User: A phenylalanine on one of my target's helices has a whole cluster of binder side chains gathered around it. The target is a putative pterin-4-alpha-carbinolamine dehydratase from Streptomyces, and the starting design is a 94-residue minibinder.

Target: MPAEPLSQKEIEDRLAELPGWSLTTDGTGTGAASGTAAAGGGAASPKLTRSYRLASHFAATAVVVHIAQVQEELNHHSELTLGYDTVSLAVSTHSAGGALTDLDFALARAVEALAAVHGAR

Starting binder: GASYELPIRVEYDDDDDDENDPSRPLISITLSSRSGLLIISSGDFEVLITNSPDPAIRKRNYRATYAALLALKKQYNHPSIDILIEYYKEAINA

Modelled complex:
Amino acid sequence: MPAEPLSQKEIEDRLAELPGWSLTTDGTGTGAASGTAAAGGGAASPKLTRSYRLASHFAATAVVVHIAQVQEELNHHSELTLGYDTVSLAVSTHSAGGALTDLDFALARAVEALAAVHGAR
Amino acid sequence: GASYELPIRVEYDDDDDDENDPSRPLISITLSSRSGLLIISSGDFEVLITNSPDPAIRKRNYRATYAALLALKKQYNHPSIDILIEYYKEAINA
Repeated sequence: MPAEPLSQKEIEDRLAELPGWSLTTDGTGTGAASGTAAAGGGAASPKLTRSYRLASHFAATAVVVHIAQVQEELNHHSELTLGYDTVSLAVSTHSAGGALTDLDFALARAVEALAAVHGAR
Repeated sequence: GASYELPIRVEYDDDDDDENDPSRPLISITLSSRSGLLIISSGDFEVLITNSPDPAIRKRNYRATYAALLALKKQYNHPSIDILIEYYKEAINA
């Protein structure tokens, strides 16, 4: 079950089905800049990212709990950030050198579905 | 074995040092992680999220989480609790 890096066109096709999700590069610098680096080929591989807003801190925390449990079920994890009333994710596949794989998009689809149940925007 | 980079970050600056503020929510939620366990606590209950590879331990932990959510619902009626209750109810019966 090794995850295979997706091609650029495969990424674009899957991303088109996930409105609200974006590709973001280089979250470690002081300025977030979208690079031209190819998936799996450059120094800054893009990550699949999403930020949700909830109606309250409690609702945002409940969403984090739900995402965390789904990540354990899928054995695939993301960088989760809990703000006061927001939840942000950055997803990539470490075993593929940080490239995007179908595991990333499977997690994104599962998160989008549960977020809708929670009323997340 | 899953690799645990525990990537849950808390990025709000909670300046709420005032434990006696009457406008504070009646239920506070504390996130902590230890060995892949995510803990939600409110009052005297805790909810544990587990990544045990042993299916029997996972099912036992799902039942414990479900029971904790039912207890929380009796104290604090929030729709987010109902959503979590339904998820774990299905996970136990899967």

How do they meet?

Reply: That phenylalanine is the target's F58. Its helix continues through V65 and Q69 to E73, facing the binder's second helix and sheet. Alongside, the binder's first strand pairs with the target strand at L80 to L82. Every structure and binding effect discussed here is predicted by computation, with nothing measured.

User: The first round mutates the binder with S42I. What happens?

Reply: It is predicted to boost binding greatly. The serine, in the third strand, has no steady contact, while isoleucine reaches the target's T61, probably burying nonpolar surface that serine cannot cover. Binder N51 also gains a hydrogen bond to the backbone of target E72. This becomes the running best.

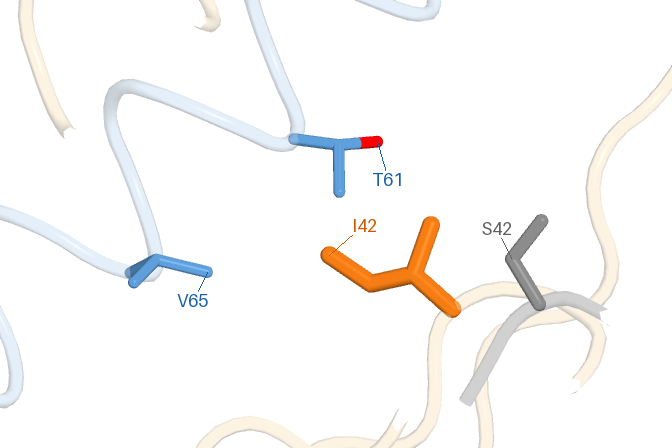
S42I near target T61 and V65, with the old binder laid onto the new pose, the old side chain gray, the new one orange and the target blue. Each close-up shows one of several predicted models, with close polar atoms joined by dashes; a bond that most other predictions lack is treated as absent in the text.

User: What about Y88N?

Reply: The variant is predicted to bind worse and is dropped. Asparagine in the second helix keeps the hydrogen bond to target Q69 but loses the ring's packing against it. Binder T50 and Y62 also let go of Q69, suggesting that the ring supports this whole patch.

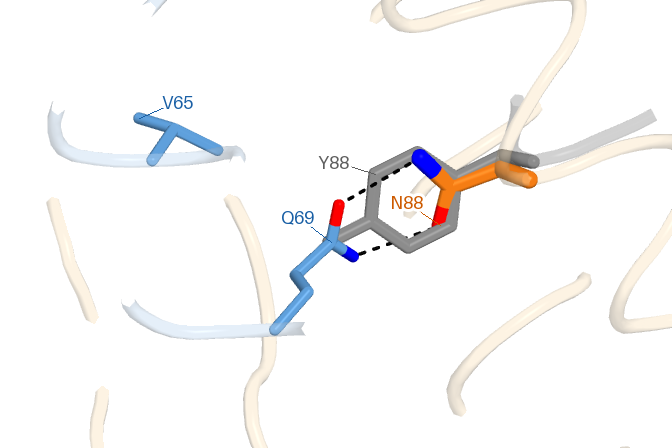
Y88N beside target V65 and Q69.

User: And P7G, E19N, L72V and Y88M together?

Reply: They are predicted to destabilize the complex severely, so none is kept. Glycine 7 makes a backbone hydrogen bond with target L80, position 19 stays out of contact, and valine 72 loses a faint touch on target F58. Methionine 88 lies against target Q69 without the tyrosine's hydrogen bond. Tyrosine may suit that spot by offering both packing and bonding, though this round cannot isolate it.

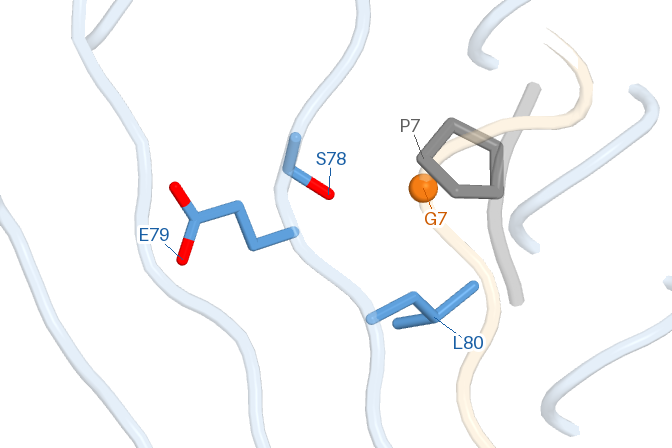
P7G near target S78, E79 and L80.

User: How do E5R, Y76I, H78D and A91R fare?

Reply: This set is predicted to be advantageous and joins S42I in the running best. Arginine 91, in the second helix, forms a salt bridge with target E73, where alanine made no contact. In the preceding loop, isoleucine 76 and aspartate 78 still touch target F58, and the aspartate keeps the hydrogen bond to target S56 while losing A59. Position 5 makes no steady contact either way. Binder P25 and L26 gain contacts with target Y84 and H57, respectively. The salt bridge is a plausible contributor, but the mutations share the credit.

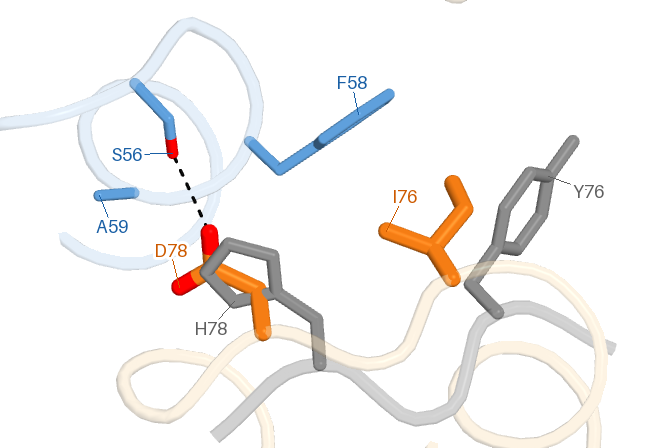
H78D and Y76I around target S56, F58 and A59.

User: What comes of R9Q, E11R, R24Q and T50A?

Reply: The design is far less likely to bind, by the model, and is discarded. Backbone hydrogen bonds survive at 9, 11 and 50, as they need no particular side chain. However, glutamine 9 loses contact with target T81, and glutamine 24 with target Y84. The arginines' long stems may provide useful packing there.

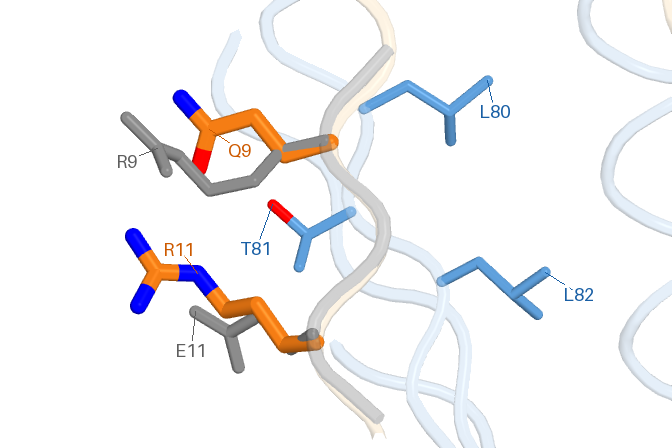
R9Q and E11R along target L80, T81 and L82.

User: What does I8N do alone?

Reply: It is predicted to diminish binding, so isoleucine stays. That first-strand residue rests against target L80, whereas asparagine makes no steady contact, and neighbouring R9 loses its backbone bond to the same leucine. A nonpolar side chain that favors strands probably holds the pairing in place.

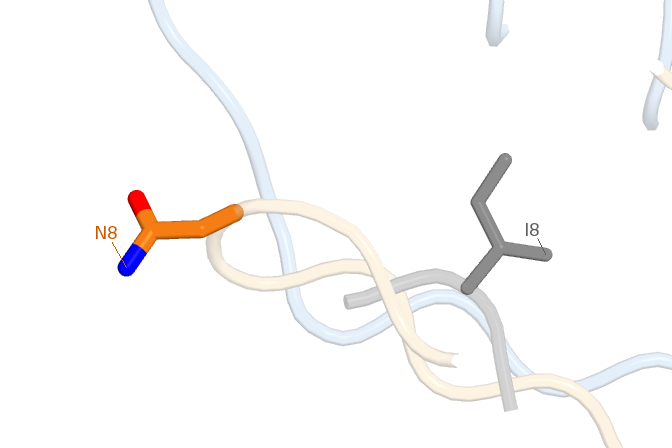
I8N with the old binder laid onto the new pose and no target residue near enough to draw.

User: Suppose the mutations are I8W, Y12L, L26I and S80E.

Reply: That combination is predicted to be highly damaging and is rejected. Tryptophan only grazes target L80, so added bulk brings no better fit. Leucine 12 keeps target L82 but loses H57, G83 and Y84, and isoleucine 26 loses both H57 and Y84. Glutamate 80 retains the hydrogen bond to target H118 and touches F58. The thinner cover over H57 and Y84 may explain part of the result.

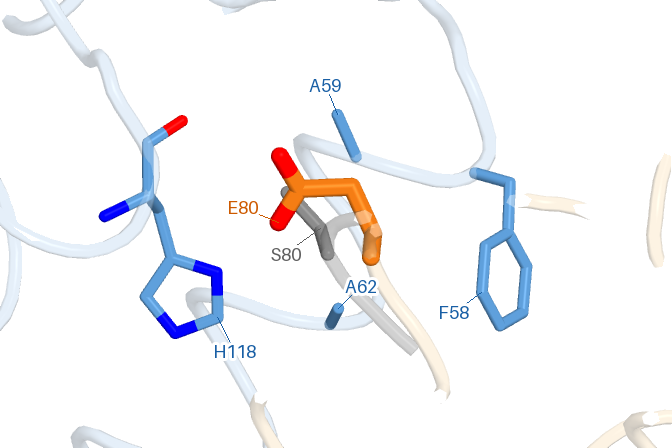
S80E among target F58, A59, A62 and H118.

User: And L26I with D78L, S80K and L84V?

Reply: Binding is predicted to be far worse, and the running best stands. The model cannot place this variant reliably, so its contacts are unknown. The mutations remove the aspartate bonded to target S56, the serine bonded to target H118 and the leucine spanning target A62, V65 and H66, and they also alter the leucine against H57. Any of these could matter.

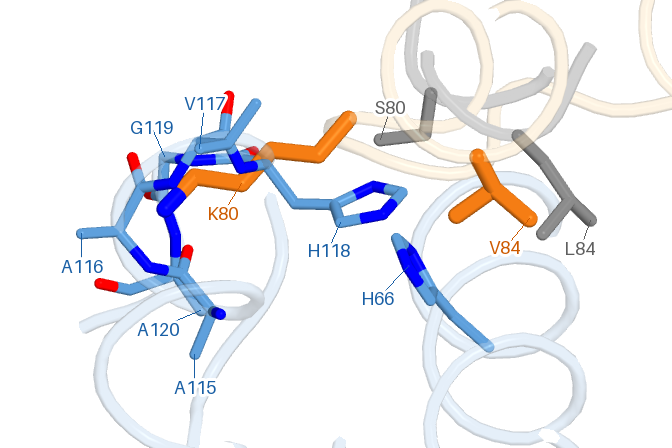
L84V and S80K near target H66, V117 and H118, with the variant laid onto the earlier pose.

User: What about D78Y by itself?

Reply: A large destabilization of the complex is predicted, so aspartate stays. Tyrosine still touches target F58 but loses the hydrogen bond to S56, and binder P25 and L26 lose their links to target Y84 and H57. Histidine and aspartate both make the S56 bond, which suggests that this loop position needs a polar group within suitable reach.

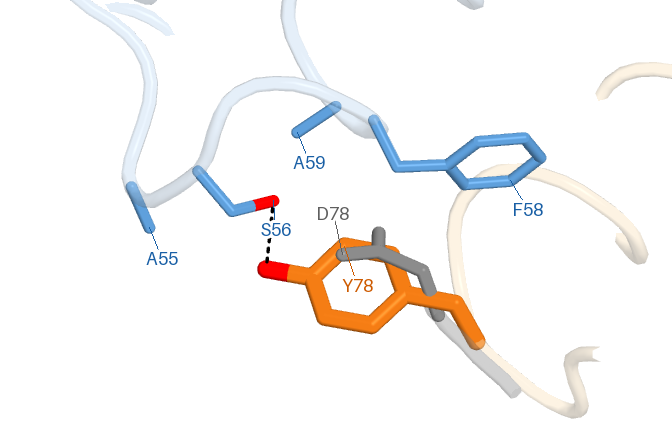
D78Y near target S56, F58 and A59.

User: How about I29Y, L84E, Y87F and Y88T?

Reply: These are predicted to diminish binding sharply and are not adopted. With no trustworthy pose, only the old contacts offer clues. Isoleucine 29 fits against target T61 and L82, where tyrosine could crowd. Glutamate 84 would bring charge to target A62 and V65. Phenylalanine 87 lacks the hydroxyl that bonds to target E73, and threonine 88 lacks the ring against Q69.

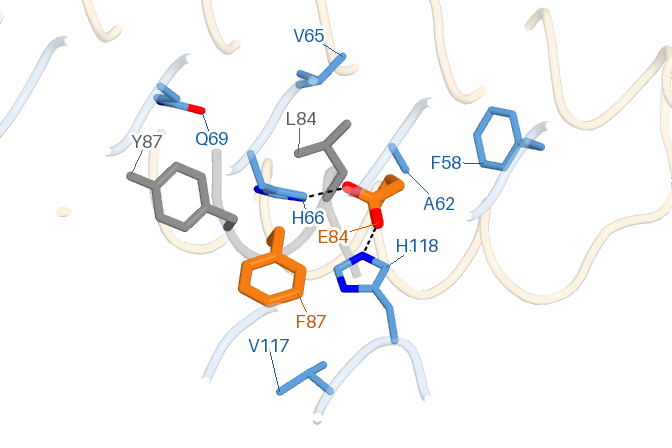
L84E and Y87F near target A62, V65, H66 and Q69.

User: What follows from S3Y, R24V, L26Q and S80Q?

Reply: The model makes this variant less likely to bind, and it is set aside. Position 3 remains out of contact. Valine 24 trades target Y84 for H57, and glutamine 26 loses both. Glutamine 80 adds contact with target F58 and a hydrogen bond to the backbone of H118, but these gains apparently fail to offset the losses in the loop.

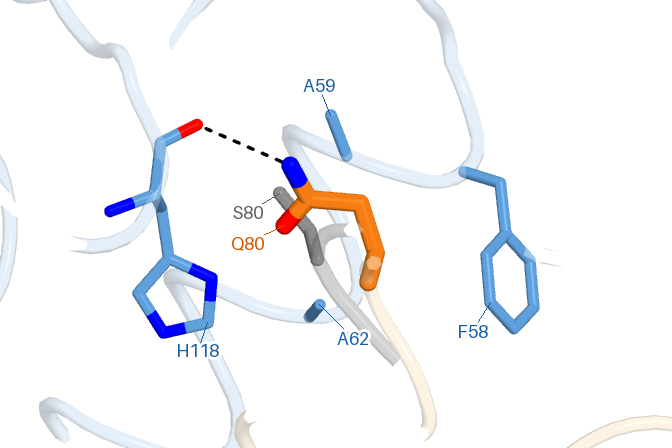
S80Q beside target F58, A59, A62 and H118.

User: And L6H, P7V, I27H and V47R?

Reply: They are predicted to be very damaging, leaving the running best unchanged. No dependable pose emerges. In the running best, binder L6 touches target H77, P7 bonds to L80 through the backbone, I27 lies against H57 and F58, and V47 brushes V65. Putting polar or charged groups at the nonpolar contacts is a possible cause.

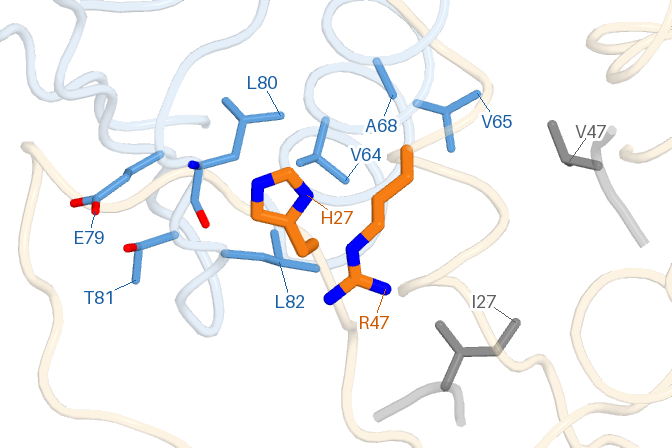
I27H and V47R near target V64, V65, L80 and L82, with the variant laid onto the earlier pose.

User: What about R24K, I29D, N51D and Y62I?

Reply: This design is predicted to bind much worse and is dropped. Aspartate 51 puts a negative charge near target E72, whose backbone the asparagine bonded to, so repulsion is plausible. Lysine 24 loses target Y84, aspartate 29 loses T61 and L82, and isoleucine 62 gives up the hydrogen bond to E73. The blame cannot be divided.

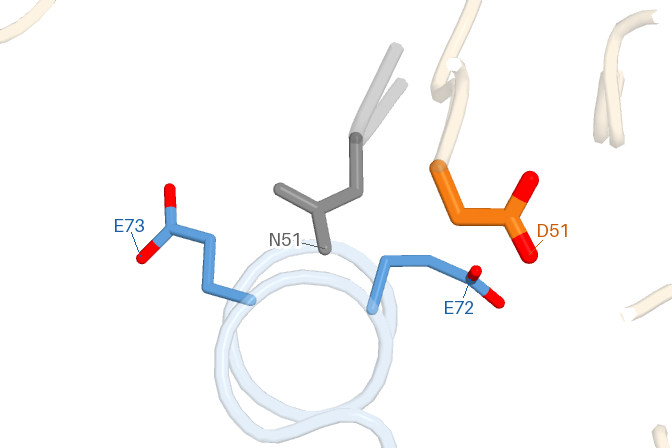
N51D beside target E72 and E73.

User: What does S80R do alone?

Reply: It is predicted to destabilize the complex greatly, so serine stays. Serine, early in the second helix, sits against target A59 and bonds to H118, while the arginine variant has no reliable pose. Space may be limited, although glutamate and glutamine can be modelled there. Every longer residue tried belongs to a poorer design, but only arginine is isolated.

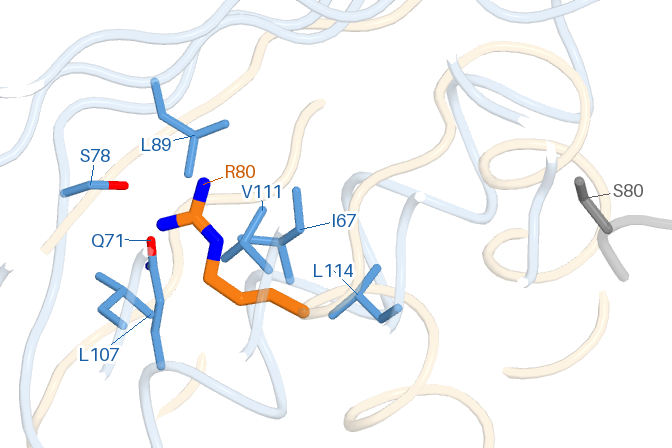
S80R with the variant laid onto the earlier pose, showing target I67, Q71, L107 and V111.

User: And Y87R?

Reply: Binding is predicted to diminish, and tyrosine is retained. Its ring lies against target H66 and Q69 while it hydrogen-bonds to E73. Arginine keeps only H66 and forms no salt bridge with E73. Shape and placement seem to count for more than an opposite charge nearby.

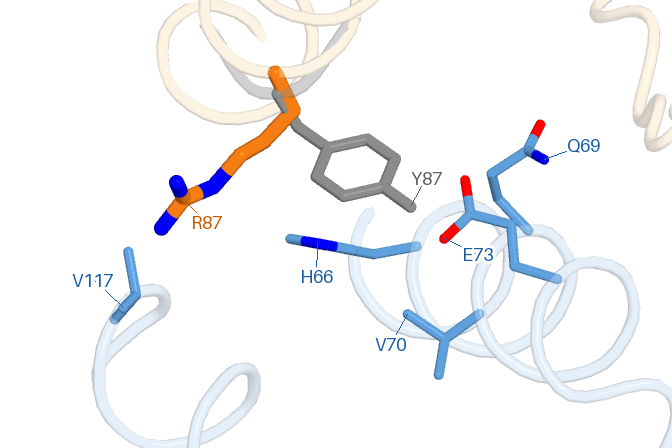
Y87R near target H66, Q69 and E73.

User: What happens with Y12I?

Reply: It is predicted to be tolerated, with about the same outcome, so the running best keeps tyrosine. Isoleucine in this loop holds target G83 and Y84 while losing H57 and L82. The ring thus seems dispensable, and the earlier setback involving Y12L may stem from its companion mutations or from leucine's different shape.

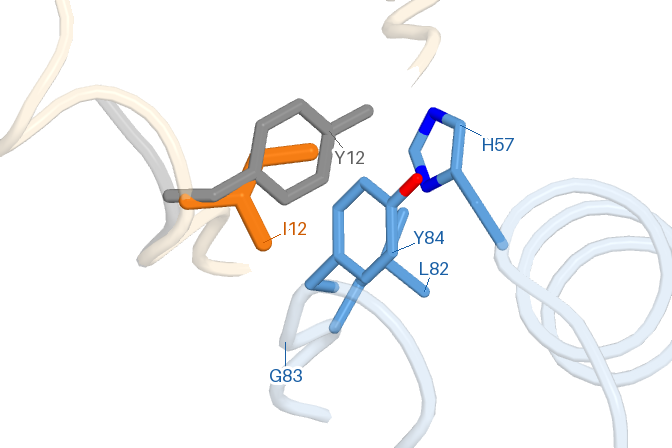
Y12I among target H57, L82, G83 and Y84.

User: How do S3A, L6P, I27L and I81T turn out?

Reply: Predicted binding is essentially unchanged, and they are not carried forward. Leucine 27 preserves the contacts with target H57 and F58 and adds T61. Proline 6 shifts from target H77 to S78 and E79, alanine 3 grazes N75 and H77, and position 81 still just brushes A62. Binder R5 gains a salt bridge with target E72, while binder S80 loses its bond to H118. Gains and losses may cancel.

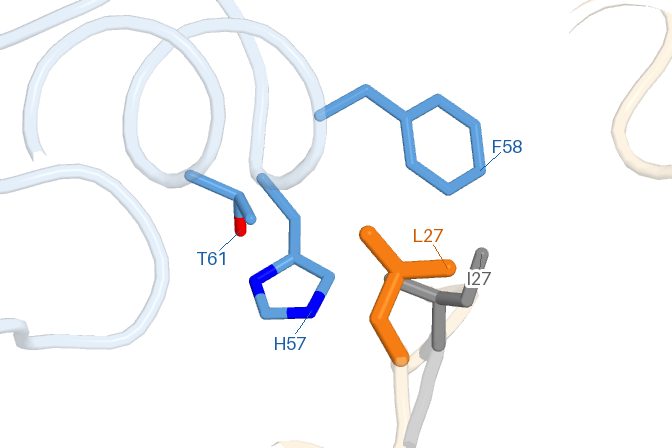
I27L against target H57, F58 and T61.

User: And R91N?

Reply: The variant is predicted to bind worse, so arginine stays. Asparagine, shorter and neutral, loses the salt bridge with target E73, and binder I27 and S80 lose hydrogen bonds elsewhere. This single mutation supports the inference that arginine 91 contributes to the earlier combined gain.

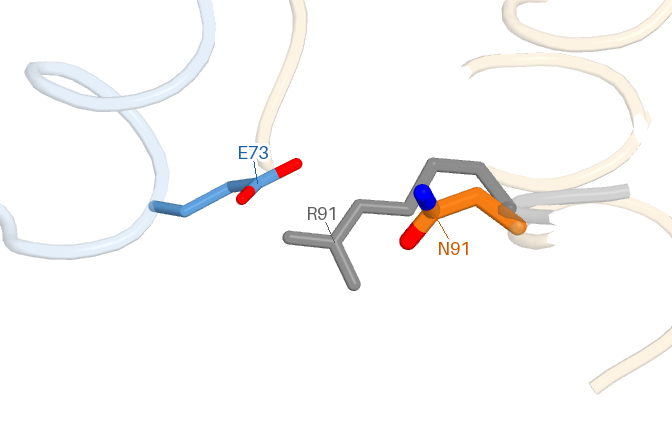
R91N near target E73.

User: Which design is best overall?

Reply: The one carrying S42I, E5R, Y76I, H78D and A91R. It is predicted to bind far better than the start, with a confidently modelled interface.

Final binder: GASYRLPIRVEYDDDDDDENDPSRPLISITLSSRSGLLIISIGDFEVLITNSPDPAIRKRNYRATYAALLALKKQINDPSIDILIEYYKERINA

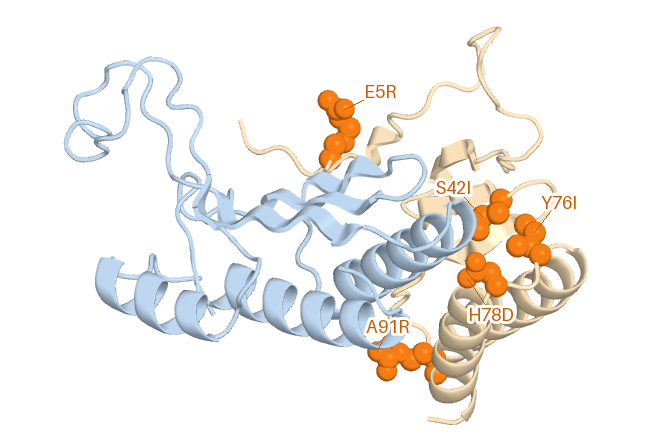
The whole final complex, with the target pale blue, the binder pale orange and side chains that differ from the start as orange spheres.

User: So what does this target want from a binder?

Reply: The predictions favor a nonpolar centre with well-placed polar groups around it. Single mutations support isoleucine at binder 42 against target T61, and at binder 8 against target L80, beside the strand pairing. They also favor aspartate 78 bonded to target S56, small serine 80 by target H118, tyrosines 87 and 88 around target Q69, and arginine 91 paired with target E73.

Evidence from combined mutations is less certain. It favors nonpolar residues at binder 26, 27, 29 and 84, which cover target H57, F58, T61 and V65, along with arginine 24 against target Y84 and neutral asparagine 51 by target E72. Binder 12 accepts tyrosine or isoleucine.

The predictions argue against bulky replacements at binder 78 and 80, polar groups in the nonpolar centre, negative charge beside target E72, and giving up either tyrosine along the target's helix.